Scientist: The target is SirA, the sporulation inhibitor of replication from Bacillus subtilis: MERHYYTYLIKEEFANHYFGRESVMFELFQDYHWTSLEKQQYEMTEKQIQYITQPIPILHMHQRLKMNLNKTDYRQLDYIYRIALPKAKGHATFMMKEHMIEIVASGDYEAETIFFEVLRKVSPCFLAMDFNSKRYGWLNPVKERNFV

The starting design is a 70-residue minibinder: DRRAEKALEIARVQIPHLREVRAESRRTGDSREFMRKFDEFMEFLDEVFSYYGLDEEKEEFKRQAREIAG

Predicted starting complex, target first:
Amino acid sequence: MERHYYTYLIKEEFANHYFGRESVMFELFQDYHWTSLEKQQYEMTEKQIQYITQPIPILHMHQRLKMNLNKTDYRQLDYIYRIALPKAKGHATFMMKEHMIEIVASGDYEAETIFFEVLRKVSPCFLAMDFNSKRYGWLNPVKERNFV
Amino acid sequence: DRRAEKALEIARVQIPHLREVRAESRRTGDSREFMRKFDEFMEFLDEVFSYYGLDEEKEEFKRQAREIAG
């Protein structure tokens, strides 16, 4: 079964506030990606998402991906990275965009975990969301998120 | 409307963050980050709060942000 993840870099003040309340953030992103909205509502939802998130650090991400995938069988074309696990156990595609990262994976969950491990080394504030399965979570839990 | 409630919550979170950034700007003498965040917040209020008809709340958050700016 194919898994689709939408991954955003959340600004620290909002990541800290919403820790333990990720469902509130998930609803905002779900409206944007998975719900048919009127044009004006779509635009306002987009402005809210852009306000609480940061652009993807594209150059830094390329460097981190190449460094962490050097022993993995991968292919790259522009902002797209594809990996395949040995023995056809699974595969994953990582697509970087200016403000979001899309990850599509199938087979063994190890496939997308390889990409998630790279992301959590970049920032503790990446939130990954799978709208079809209604699963979401921080890729690197912040140890010092207390009393917010 | 639940989307309007999210906009209100975003503004409520941003106010104490602006206070922290402003306090840092006064300590260092460098206001560039505060001014950027202040301008972004004012634009967010103008665009999003106006759309949801939150005019009273918009003016109150603007008042608080201006008070922080000093």

What does the site look like?

Colleague: Every structure and binding outcome here comes from computation, not experiment. Binder helix 1 sets I10 and V13 against target F14, with salt bridges nearby to target R21, E27 and D31. Helix 2 lays F44 against target Q48 and Y51, and V48 against that same glutamine. Each candidate is compared with the parent, the best design so far.

Scientist: What do R3K and E9D do in helix 1?

Colleague: They are predicted to be neutral, so the parent stays. Binder K3 keeps the salt bridge to target D31. The shorter D9 still reaches target Y18 but loses the links to H17 and R21.

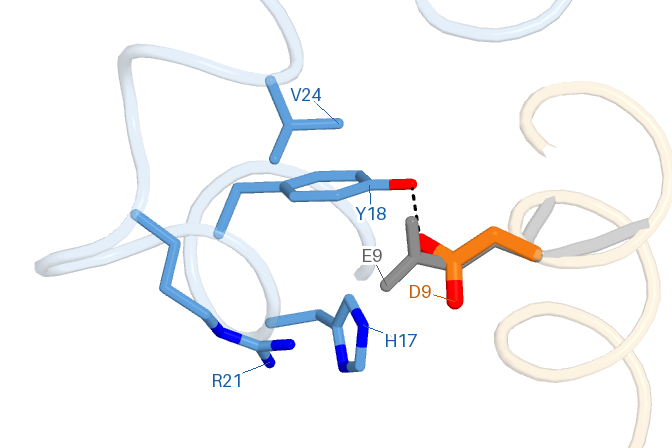
E9D beside target H17, Y18, R21 and V24, with the old side chain gray, the new one orange and target residues blue. The close-ups each come from a single predicted structure, whose polar contacts are dashed; the text goes by what most predictions agree on, which may be fewer bonds.

Scientist: How about Q14E with E40L?

Colleague: That candidate ranks higher and becomes the parent. Binder E14 keeps the glutamine's hydrogen bond and packing with target Y51, despite the like charge of target E13 nearby. In helix 2, L40 gives up a salt bridge to target K11 and only grazes target Y51. These contacts don't explain the gain.

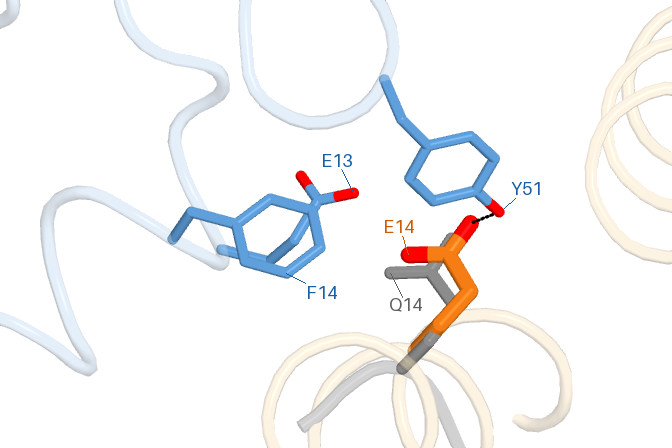
Q14E with target E13, F14 and Y51.

Scientist: And K6W with E14M?

Colleague: The rank is about the same, and neither is kept. Binder W6 lies against target E27, L28 and D31 but lacks the lysine's salt bridge to E27. M14 trades the hydrogen bond to target Y51 for added packing on target F14. New packing may offset the lost polar contacts.

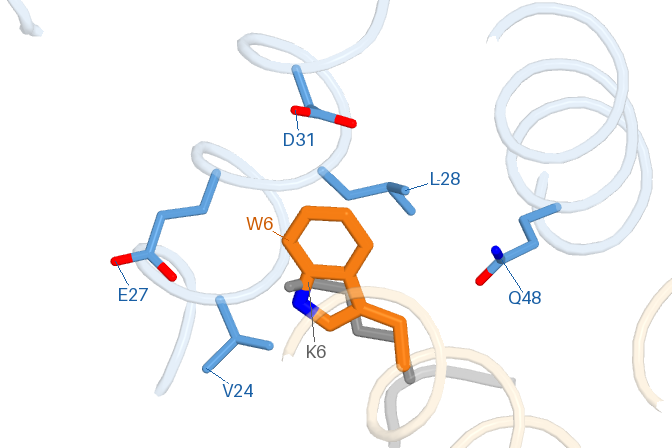
K6W among target V24, E27, L28, D31 and Q48.

Scientist: What about K6R with E60D?

Colleague: The predicted effect is positive, and both carry forward. Like lysine, binder R6 rests on target V24 and L28, but its salt bridge moves from E27 to D31. Position 60, in helix 3, has no lasting target contact either way. Arginine's longer reach is a plausible cause, though neither mutation is isolated.

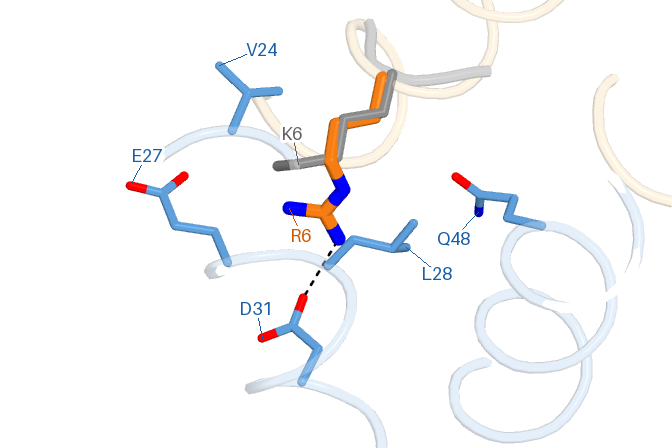
K6R among target V24, E27, L28, D31 and Q48.

Scientist: What happens with F44V in helix 2?

Colleague: It ranks lower and is dropped. The phenylalanine spans target Q48 and Y51, whereas valine reaches only Y51. Binder I10 also loses target Q48, and binder Y52 its hydrogen bond to target Q41, so the ring may help seat both helices.

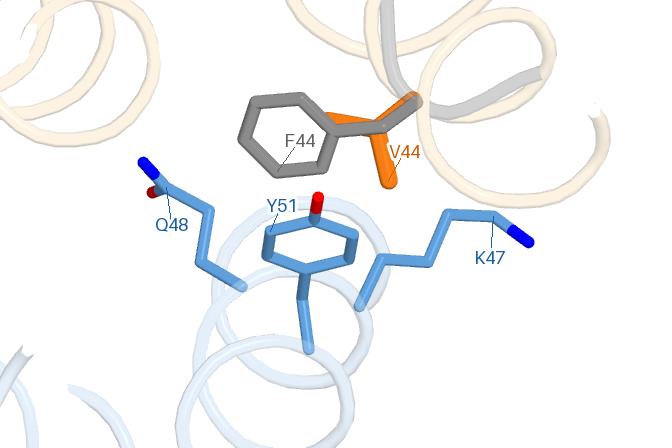
F44V beside target K47, Q48 and Y51.

Scientist: And E9D together with F44I?

Colleague: The pair is predicted to be deleterious, so the parent stands. Binder D9 hydrogen-bonds to target H17 and Y18 but loses the salt bridge to R21. I44 touches target K47 and Y51 and, like valine, misses Q48. Either mutation could contribute.

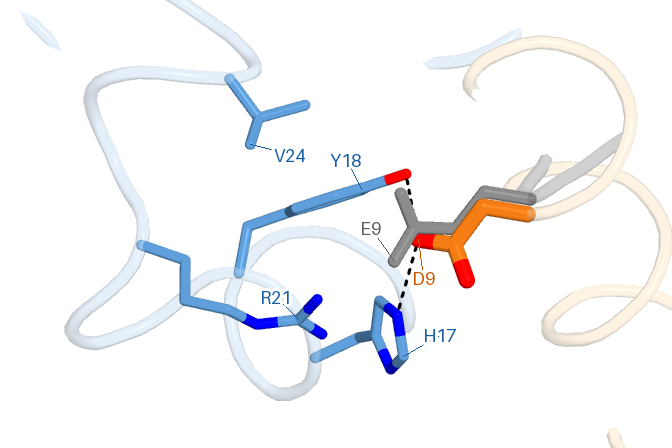
E9D with target H17, Y18, R21 and V24.

Scientist: How do A7N and I10S fare in helix 1?

Colleague: They leave the rank essentially unchanged and aren't adopted. Binder I10 nestles among target F14, Q48, Y51 and I52, while serine retains only F14. Binder F44 also loses target Q48. However, N7 packs against and hydrogen-bonds to that glutamine, which alanine hardly reaches, and this may compensate.

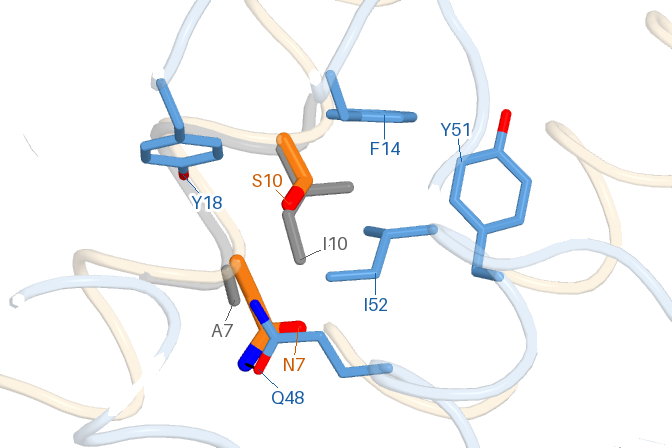
I10S and A7N with target F14, Y18, Q48, Y51 and I52.

Scientist: What about L40I with V48W in helix 2?

Colleague: That candidate ranks far lower and is discarded. Binder I40 settles against target Y51. V48 fits against target M44, K47 and Q48, whereas tryptophan exchanges K47 for T45 and hydrogen-bonds to the M44 backbone. Meanwhile binder F44 loses its packing on target Q48, and binder E47 its packing on target K47. The bulky indole probably disturbs its neighbours, though I40 may share the blame.

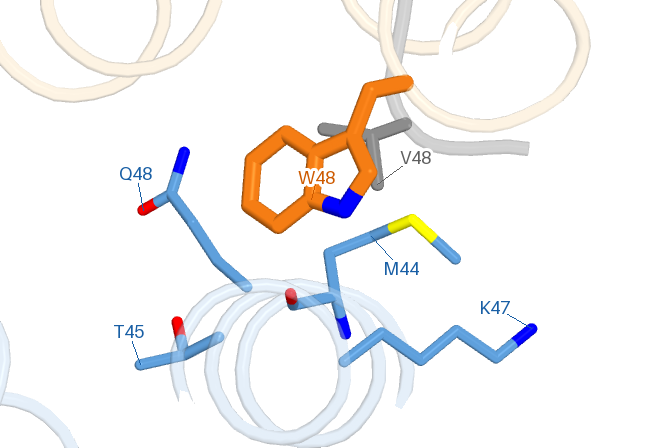
V48W beside target M44, T45, K47 and Q48.

Scientist: And S31D with L40E?

Colleague: The predicted effect is neutral, leaving the parent in place. Binder position 31, in helix 2, makes no steady target contact before or after. The restored E40 only brushes target K11 and Y51, without its original salt bridge. This suggests that leucine isn't essential there.

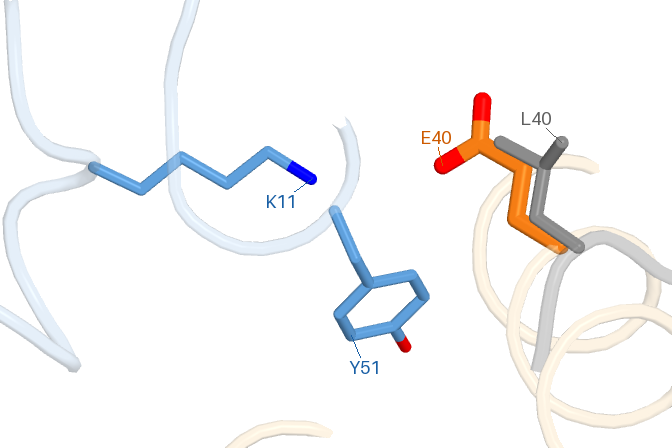
L40E with target K11 and Y51.

Scientist: What does F44I do alone?

Colleague: Its predicted effect is strongly negative, so F44 stays. Isoleucine again contacts target K47 in place of Q48, and binder I10 again loses target Q48. A branched aliphatic side chain seems a poor substitute for the long, flat ring. The contacts don't explain why the drop is milder alongside E9D.

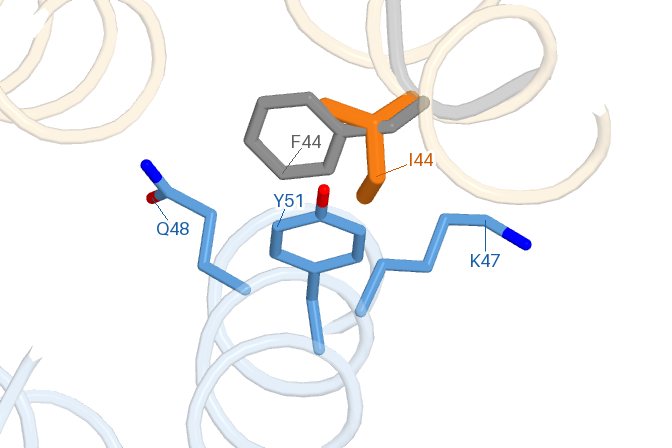
F44I beside target K47, Q48 and Y51.

Scientist: How about R2Q with H17N in helix 1?

Colleague: This candidate ranks about level with the parent, which is retained. Binder R2 only skims target E27, and Q2 has no stable contact. N17 reproduces the histidine's hydrogen bond and packing with target E13, so little seems to be lost.

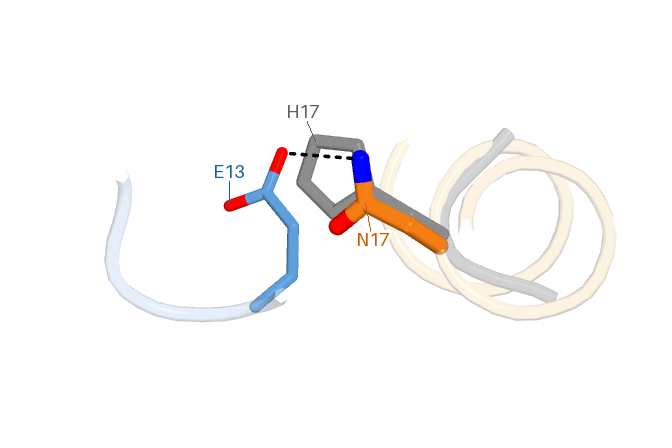
H17N next to target E13.

Scientist: What happens with F49L?

Colleague: It is predicted to be slightly beneficial and gives the new parent. Neither side chain at this helix 2 position makes steady contact with the target. A subtle change within the binder is possible, but the contacts offer no explanation.

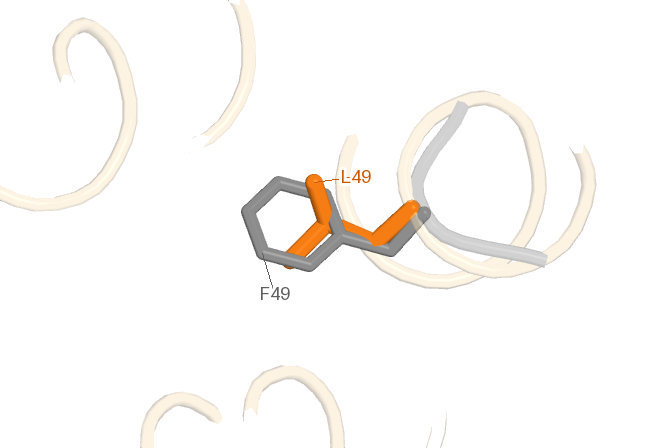
F49L, with no target residue near enough to be drawn.

Scientist: What does H17N do alone?

Colleague: It is predicted to be neutral and isn't kept. Asparagine preserves the hydrogen bond to target E13, here without the histidine's packing. The ring therefore appears dispensable.

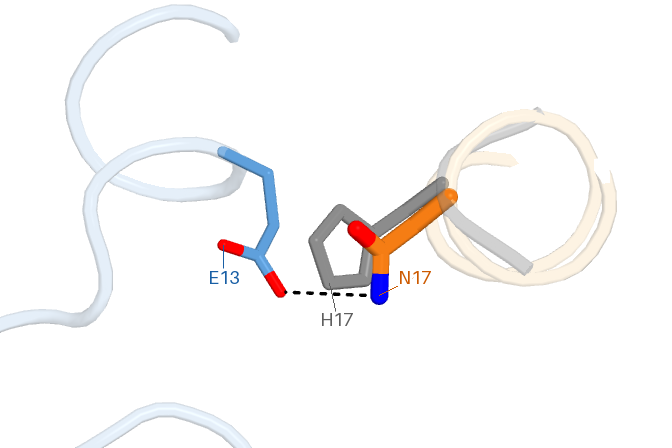
H17N with target E13.

Scientist: And R6A with I10Y?

Colleague: The pair ranks lower and is set aside. Binder A6 loses the arginine's packing on target V24 and L28 and its salt bridge to D31, although binder R2 picks up that aspartate. Y10 gains target Y18 and L28 but loses target Y51. Removing the arginine may be the main cost, but the effects can't be separated.

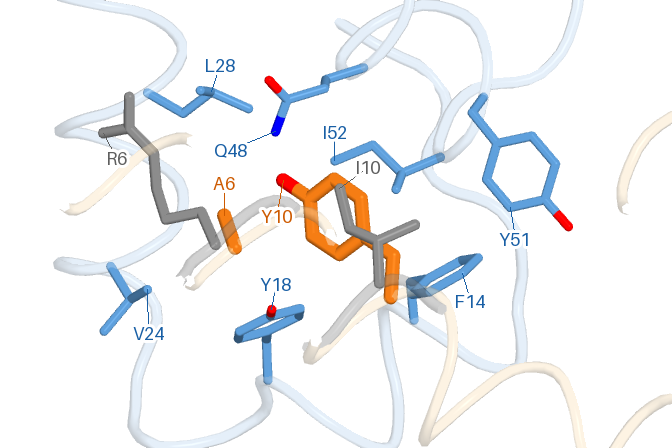
I10Y and R6A with target F14, Y18, V24, L28, Q48, Y51 and I52.

Scientist: Which design comes out best overall?

Colleague: The one carrying K6R, Q14E, E40L, F49L and E60D, which ranks far higher than the start and has a confidently predicted interface: DRRAERALEIARVEIPHLREVRAESRRTGDSREFMRKFDLFMEFLDEVLSYYGLDEEKEDFKRQAREIAG

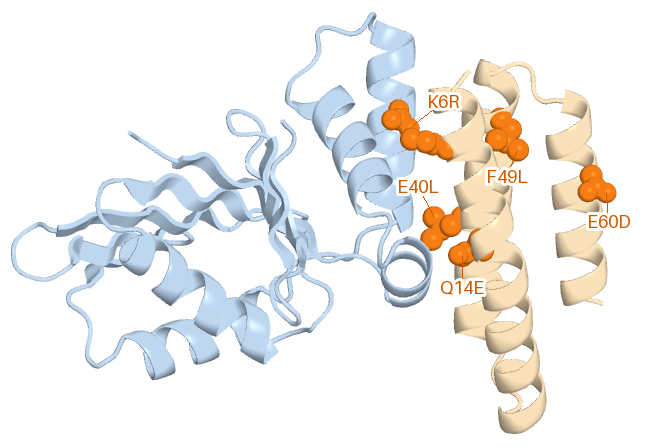
The final complex, with the target pale blue, the binder pale orange and side chains that differ from the start as orange spheres.

Scientist: So what does this target want from a binder?

Colleague: On binder helix 2, the predictions favor phenylalanine at 44, across target Q48 and Y51. That is the clearest lesson, because single mutations support it. They also seem to favor a compact hydrophobic residue at 48. Binder E47 pairs with target K47, and binder Y51 and Y52 lie against target Q41, though these positions are never varied.

On helix 1, they favor a long, positive side chain at 6, probably arginine, covering target V24 and L28 and reaching D31. Binder I10 and V13 cover target F14, although serine at 10 is tolerated alongside N7. Binder E9 meets target H17, Y18 and R21, binder E14 hydrogen-bonds to target Y51, and either histidine or asparagine at 17 serves target E13.

The predictions argue against valine or isoleucine at binder position 44. Less certainly, since the evidence comes from paired mutations, they disfavor tryptophan at 48, and alanine at 6 combined with tyrosine at 10.